Fitting a minibinder to a PIN domain surface

The site on this PIN domain-containing protein from Micrococcales posed a mixed chemical problem. Hydrophobic side chains lay beside an exposed strand backbone and charges of both signs, so a binder had to cover greasy surface without stranding polar groups. Nothing was tested at the bench; all structures and changes in binding were computed.

Target sequence: MHCIANCKLPSEVAVDTSFVIAALNQGEPHHQEAADFMTRLVDGQSLLIHNRLMEIEFVEVAFKLAVKERHGSKGWPAKRSDGRVRRRAGRLTSDMLSSWKEIKSTTPNLQIELAEVADEVPGIMRKWGLASYDAVHAASAIYGAGGSLVTFDAGFGSVPEKDLQVYIERSRVRSCRIRRGGRLNGP

Starting binder, 67 residues: MLEFSTKDFFLQEISLESFDRLSDNFKKKEIITYEGIEFYYRVNSDGDLQLIFLYDGEAYYLQPKKQ

Predicted complex (target, then binder):
């Protein structure tokens, strides 16, 4: 795995929902690391590979947040259809989409059509044990980004480096997390 | 030499592996030849124009900026 705190900047990389939300939302764990890496990608004009699933996932996160704000953890998922929850989720979704649109306006980006990778997804799920949404992001990375993927989901660790080059927050990379008590490994 | 204004276009080098994979689907669309450069292109489901091409042994992604 590659540590986003000190890795070589990729010229092309797929982004998933976990990374983009972390970069956009100051309240997220690892927000500063994600925002700093997103800034490096934009400044370097790295090609961001993405797909429509991420926008669907923005909506799901918005509903979870809206339910938690209004009804606490006991409200999920039963309260997701509540009118006030739907209005709040709509505002949260609009904010995330606007921030993402701004990023897309400042750097090259290529939206992968889901139909272009759909045939590969079941095989990826079986071969590496990935969940369906994770397998879509992995397939998009392999198809359009030379296998490079930035994510904060640790579930990609089962994929060999030659097939998927995972870029992740420093807490998941031993050589990047440790100042003196560990050894530096290669990127 | 092919020149693109950075005010009007994003341009980025991509891997030859990415070009090969992407161009297989772009080959089902249309190839445009301009000044001796073969462009593979498509319009995605949002109406965005996306182009890839080879130049001097390297692969590139080209995208018109919106507005």

Each trial edited the best design so far and was compared with it. Edited positions belonged to the binder, and their contact partners to the target.

The first trial, R21L, made the modelled interaction much weaker. In the binder's helix, Arg21 had rested against the target's Ile142 and Tyr143. Leucine gave no reliable pose, so the cause was uncertain, though arginine's reach or polar tip may have mattered.

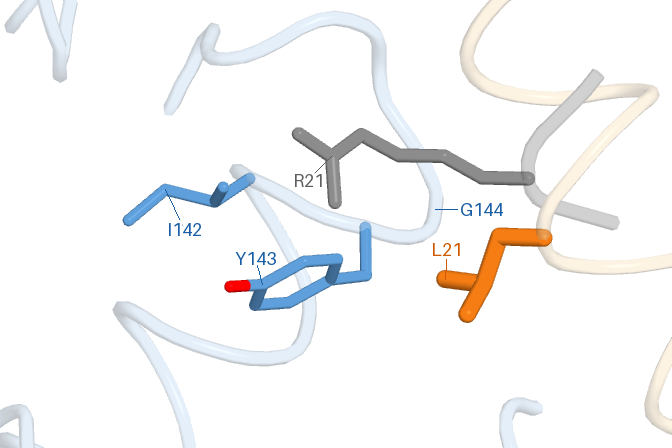
R21L beside the target's Ile142, Tyr143 and Gly144, with the old side chain grey, the new one orange and target residues blue. Each close-up shows one of several predicted models, with close polar atoms joined by dashes; the text counts only contacts that most of the models share.

E13R and L22F together underperformed in silico. The binder's Glu13, on the second strand, had only grazed the target's Ser11, whereas helical Leu22 had nestled against Leu110, Tyr143 and Gly144. The model could not place this variant with confidence, and neither edit could be singled out.

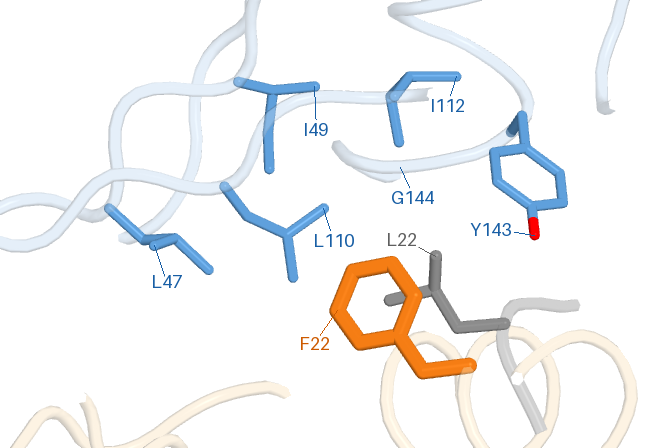
L22F with the target's Leu47, Leu110, Ile112 and Tyr143.

E13L left the modelled interaction essentially unchanged and was not kept. Leucine brushed the target's Ser11 as lightly as glutamate had, suggesting that this position contributed little.

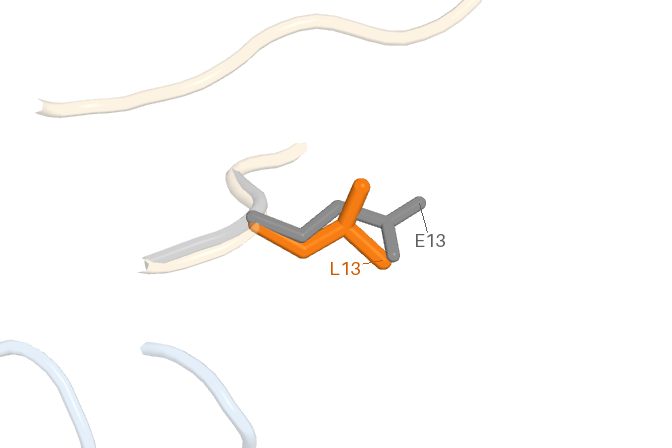
E13L, with no target residue near enough to draw.

With F10R and N44M, the modelled interaction weakened. The binder's Phe10, on the second strand, had covered the target's Gln45 and the stretch from Ser105 to Pro108. Arginine hydrogen-bonded to Gln45 but kept only Pro108 from that stretch. Met44, on the fourth strand, settled against Gln111 and Glu113, which asparagine had skimmed. Losing the ring plausibly outweighed that gain, although several hydrogen bonds elsewhere also disappeared.

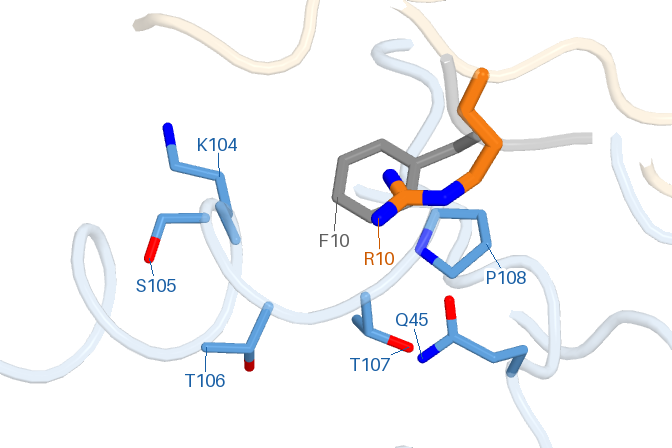
F10R with the target's Gln45 and Lys104 through Pro108.

The pair R21K and R42H underperformed badly in silico. Besides replacing Arg21 again, it removed the binder's Arg42, which reached from the fourth strand to bond with the target's Gln111 backbone and form a salt bridge with Glu116. Histidine, shorter and mostly neutral, would be a poor substitute, but no trustworthy pose emerged to separate the two edits.

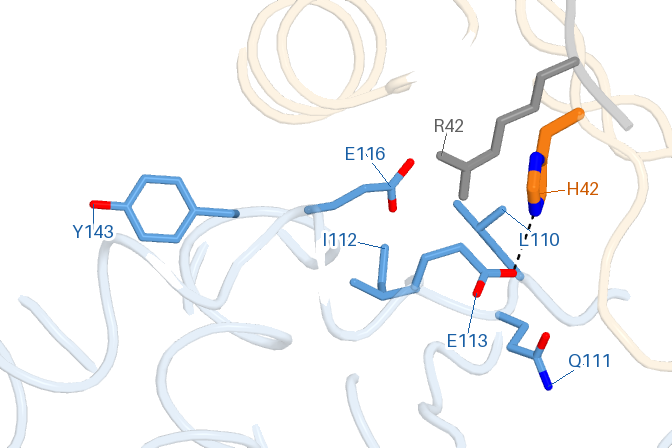
R42H with the target's Gln111, Glu113 and Glu116.

N25I strengthened the modelled interaction and was carried forward. In the binder's helix, Asn25 had hydrogen-bonded to the target's Tyr143; isoleucine instead packed against both Tyr143 and Glu116. Covering the tyrosine and the glutamate's carbon stem appeared more valuable than a hydrogen bond for which water could compete.

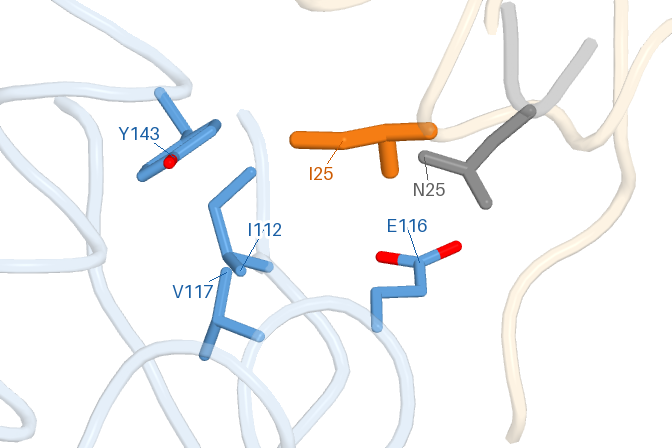
N25I with the target's Ile112, Glu116, Val117 and Tyr143.

The next trial, combining F10Y, Q12V and R42K, outperformed the best design so far in silico, and all three edits stayed. The binder's Tyr10 retained the ring's contacts with Thr106 through Pro108, reached Gln45 and hydrogen-bonded to the Ser105 backbone. Val12, well suited to a strand, traded glutamine's bond to the Gln45 backbone for hydrophobic contact with Leu47 and Pro108. Lys42 preserved arginine's links to Gln111 and Glu116. The credit could not be divided.

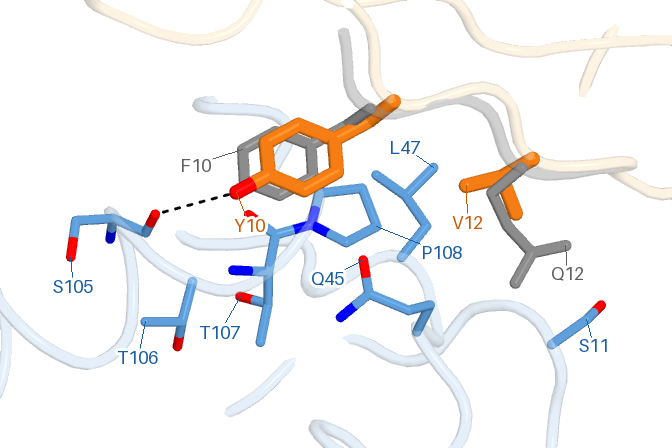
F10Y and Q12V with the target's Gln45, Leu47 and Ser105 through Pro108.

L22F with D46K gave a weaker modelled interaction. The binder's Phe22 kept leucine's partners and added the target's Leu47. Asp46, in a binder loop, had paired with the target's Lys104 in this model; lysine found Glu55 but sat close to the positive Arg52 and Lys104. Repulsion was a plausible cause, though phenylalanine had now appeared in two unfavourable pairs.

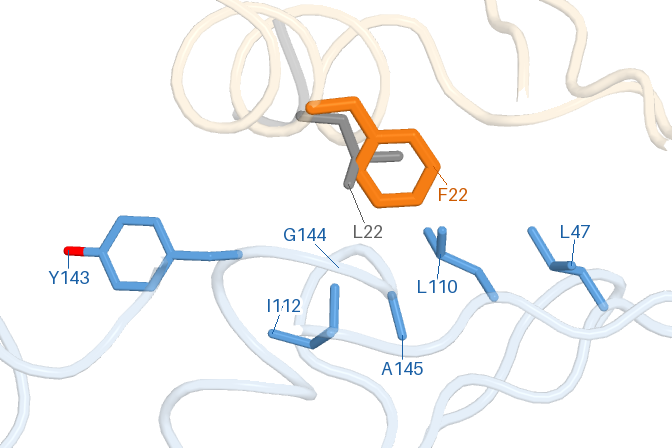
L22F with the target's Leu47, Leu110, Tyr143 and Gly144.

Combining E13R with F26W strengthened the modelled interaction, and both were retained. The binder's Arg13 had no consistent partner, while loop residue Trp26 gave up phenylalanine's contact with the target's Leu110 and only brushed Glu116. These contacts did not explain the gain. Arginine's acceptance here did cast further suspicion on L22F in their earlier pairing.

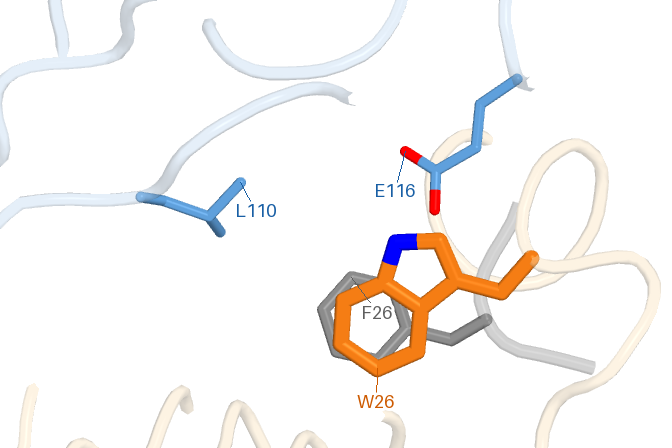
F26W with the target's Leu110 and Glu116.

Y10Q, W26R and Y61I together fell far short of the best design so far in silico. The binder's Gln10 held on to the target's Pro108 but lost Thr107. Tyr61, on the sixth strand, had lain against Leu47, Asn109 and Leu110 and bonded to the Asn109 backbone; isoleucine scarcely reached the leucines. Arg26 gained a salt bridge with Glu116, apparently too little to offset losing both tyrosines.

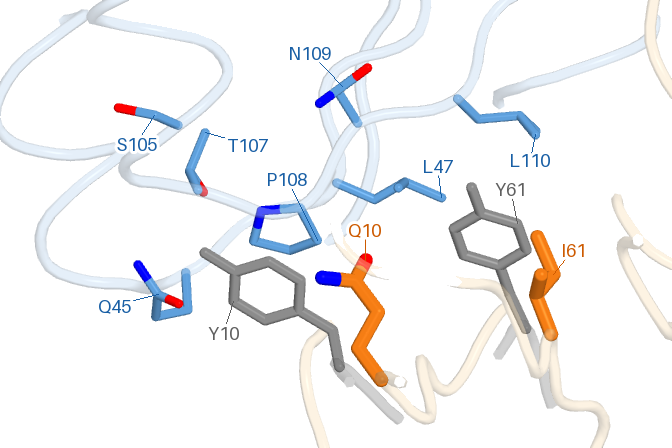
Y10Q and Y61I with the target's Leu47 and Thr107 through Leu110.

The modelled interaction grew stronger with S18M and D46N, and both joined the design. In the binder's helix, Met18 exchanged serine's hydrogen bonds to Glu12 and the Gly146 backbone for packing on Gly144. Asp46 had formed a salt bridge with the target's Arg52 but also lay near the like-charged Glu55. Neutral asparagine hydrogen-bonded to Arg52 and Gln111 without that conflict. Either edit could have supplied the benefit.

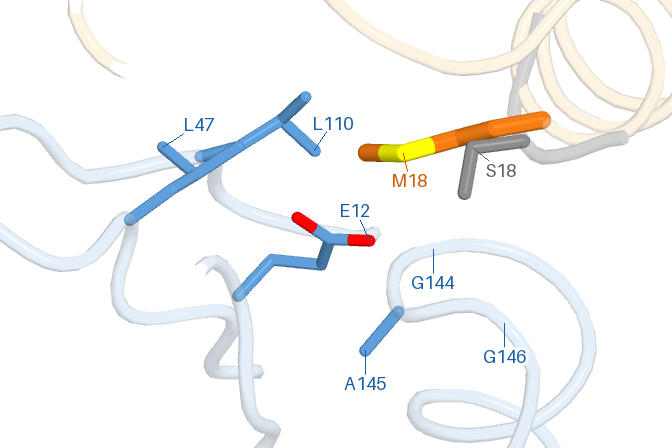
S18M with the target's Glu12, Leu47 and Gly144 through Gly146.

V12F and K42Y sharply weakened the modelled interaction. The binder's Phe12 kept the target's Leu47 but lost Pro108, despite being larger than valine. Tyr42 leaned on Glu113 and reduced the Glu116 salt bridge to a hydrogen bond. Poor fit at one position, lost charge at the other, or both could have been responsible.

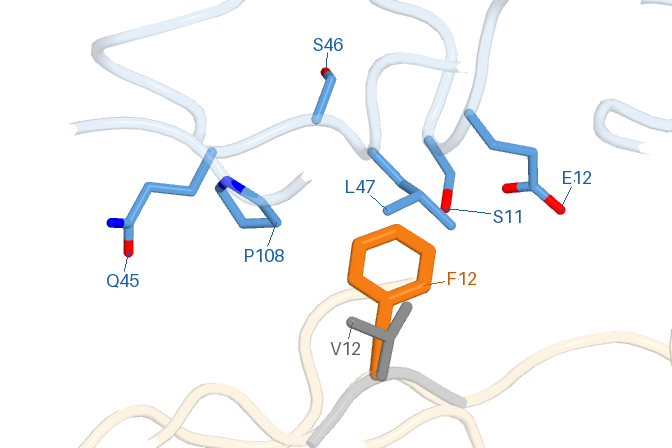
V12F with the target's Gln45, Leu47 and Pro108.

Q50L underperformed in silico. From the fifth strand, the binder's Gln50 had hydrogen-bonded to the target's Gln111 backbone. Leucine made only glancing contact, and the binder's Asn44 also lost its packing there. This lone edit suggested that the exposed backbone needed a polar partner.

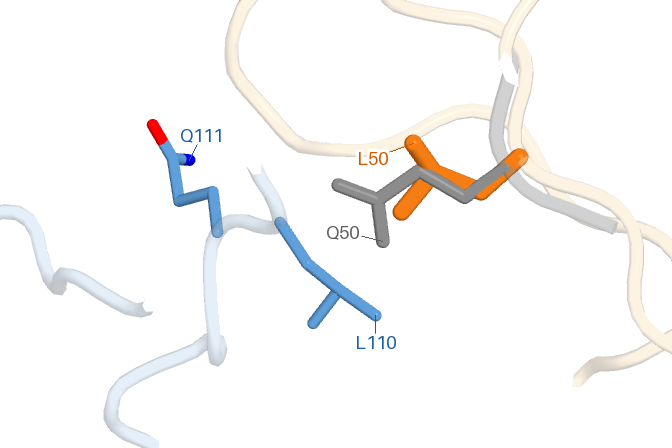
Q50L with the target's Leu110 and Gln111.

The modelled interaction became weaker with Y10F and I25H. The binder's Phe10 still covered Thr107 and Pro108 and added Thr106, but lacked the hydroxyl that had by then bonded to the Thr107 backbone. His25 hydrogen-bonded to Tyr143 and the Glu116 backbone, yet lost isoleucine's contact with Ile112. This echoed the earlier preference for a hydrophobic residue at 25, without isolating it.

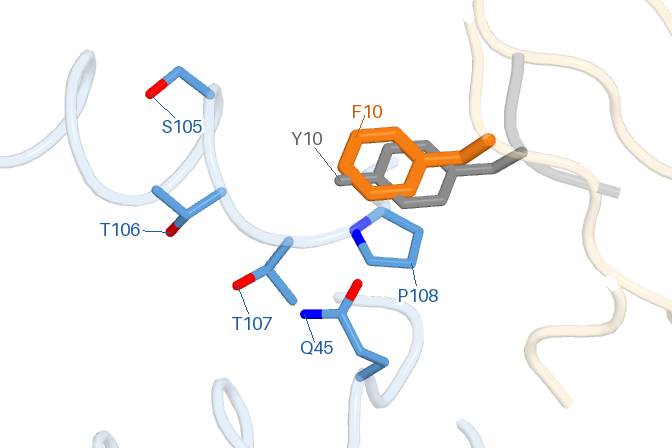
Y10F with the target's Gln45 and Ser105 through Pro108.

V12I with L22E underperformed by a wide margin in silico. The binder's Ile12 kept valine's partners, Leu47 and Pro108, but Glu22 lost leucine's hold on Leu110. The pose shifted, and the binder's Met18 and Arg21 came away from Gly144 and Ile142. Placing a charge against a hydrophobic patch was the likelier cause.

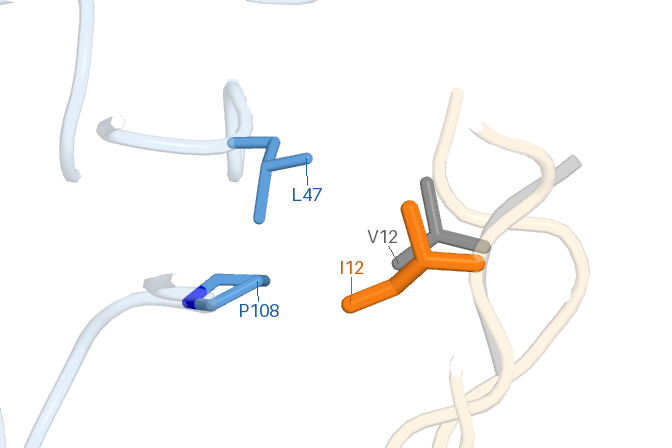
V12I with the target's Leu47 and Pro108.

K42R and S45R left the modelled interaction much weaker. The binder's restored Arg42 kept the Glu116 salt bridge and bonded to the Gln111 backbone. Its loop residue Ser45 had hydrogen-bonded to the target's Arg52, Gln111 and Glu113; arginine retained only the backbone bond to Glu113 and brought positive charge against Arg52. Crowding and repulsion in this loop seemed the more probable explanation.

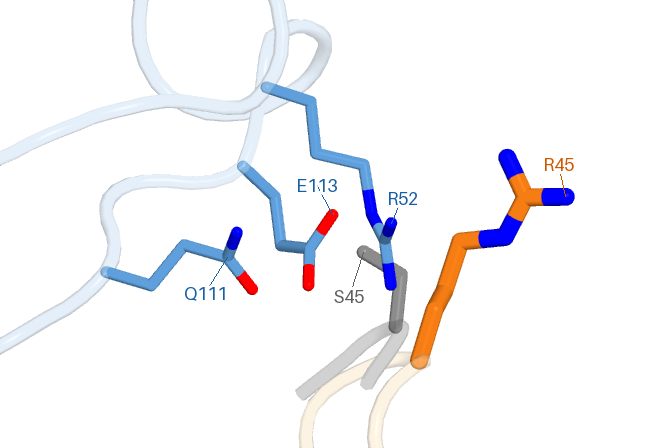
S45R with the target's Arg52, Gln111 and Glu113.

The best design overall carried F10Y, Q12V, E13R, S18M, N25I, F26W, R42K and D46N. It far outperformed the starting binder in silico, with a confidently predicted interface.

Final binder: MLEFSTKDFYLVRISLEMFDRLSDIWKKKEIITYEGIEFYYKVNSNGDLQLIFLYDGEAYYLQPKKQ

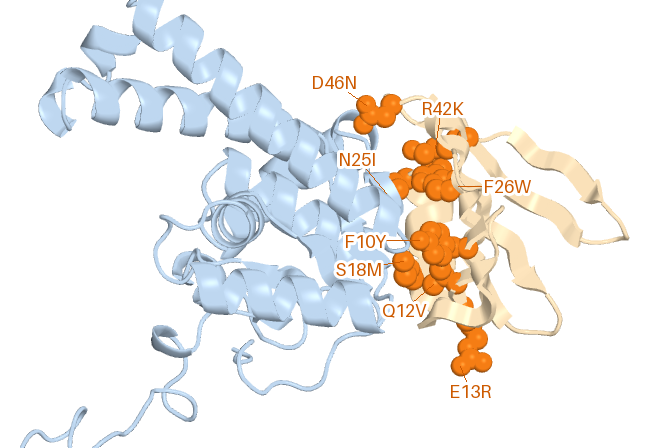
The final complex, with the target pale blue, the binder pale orange and side chains differing from the start as orange spheres.

For this target, the predictions favoured hydrophobic cover bordered by well-placed polar groups, although many preferences rested on combined edits. On the binder's strands, that meant tyrosines at 10 and 61, over the target's Thr107 through Leu110, and a compact hydrophobic residue at 12, against Leu47 and Pro108. In the binder's helix, it meant Met18 on Gly144, Arg21 on Ile142 and Tyr143, Leu22 on Leu110, and Ile25 among Ile112, Glu116 and Tyr143.

At the polar edge, the predictions favoured a long positive side chain at binder position 42 for the target's Glu116, glutamines at 50 and 63 for the exposed backbone, and small, neutral hydrogen-bonders at 45 and 46 for Arg52, Gln111 and Glu113. Binder position 13 appeared tolerant, and the role of Trp26 remained unexplained. The changes to avoid were positive charge near the target's Arg52 and, in the binder, an acid or ring at 22, a ring at 12, leucine at 50, loss of the rings at 10 and 61, and replacement of Arg21.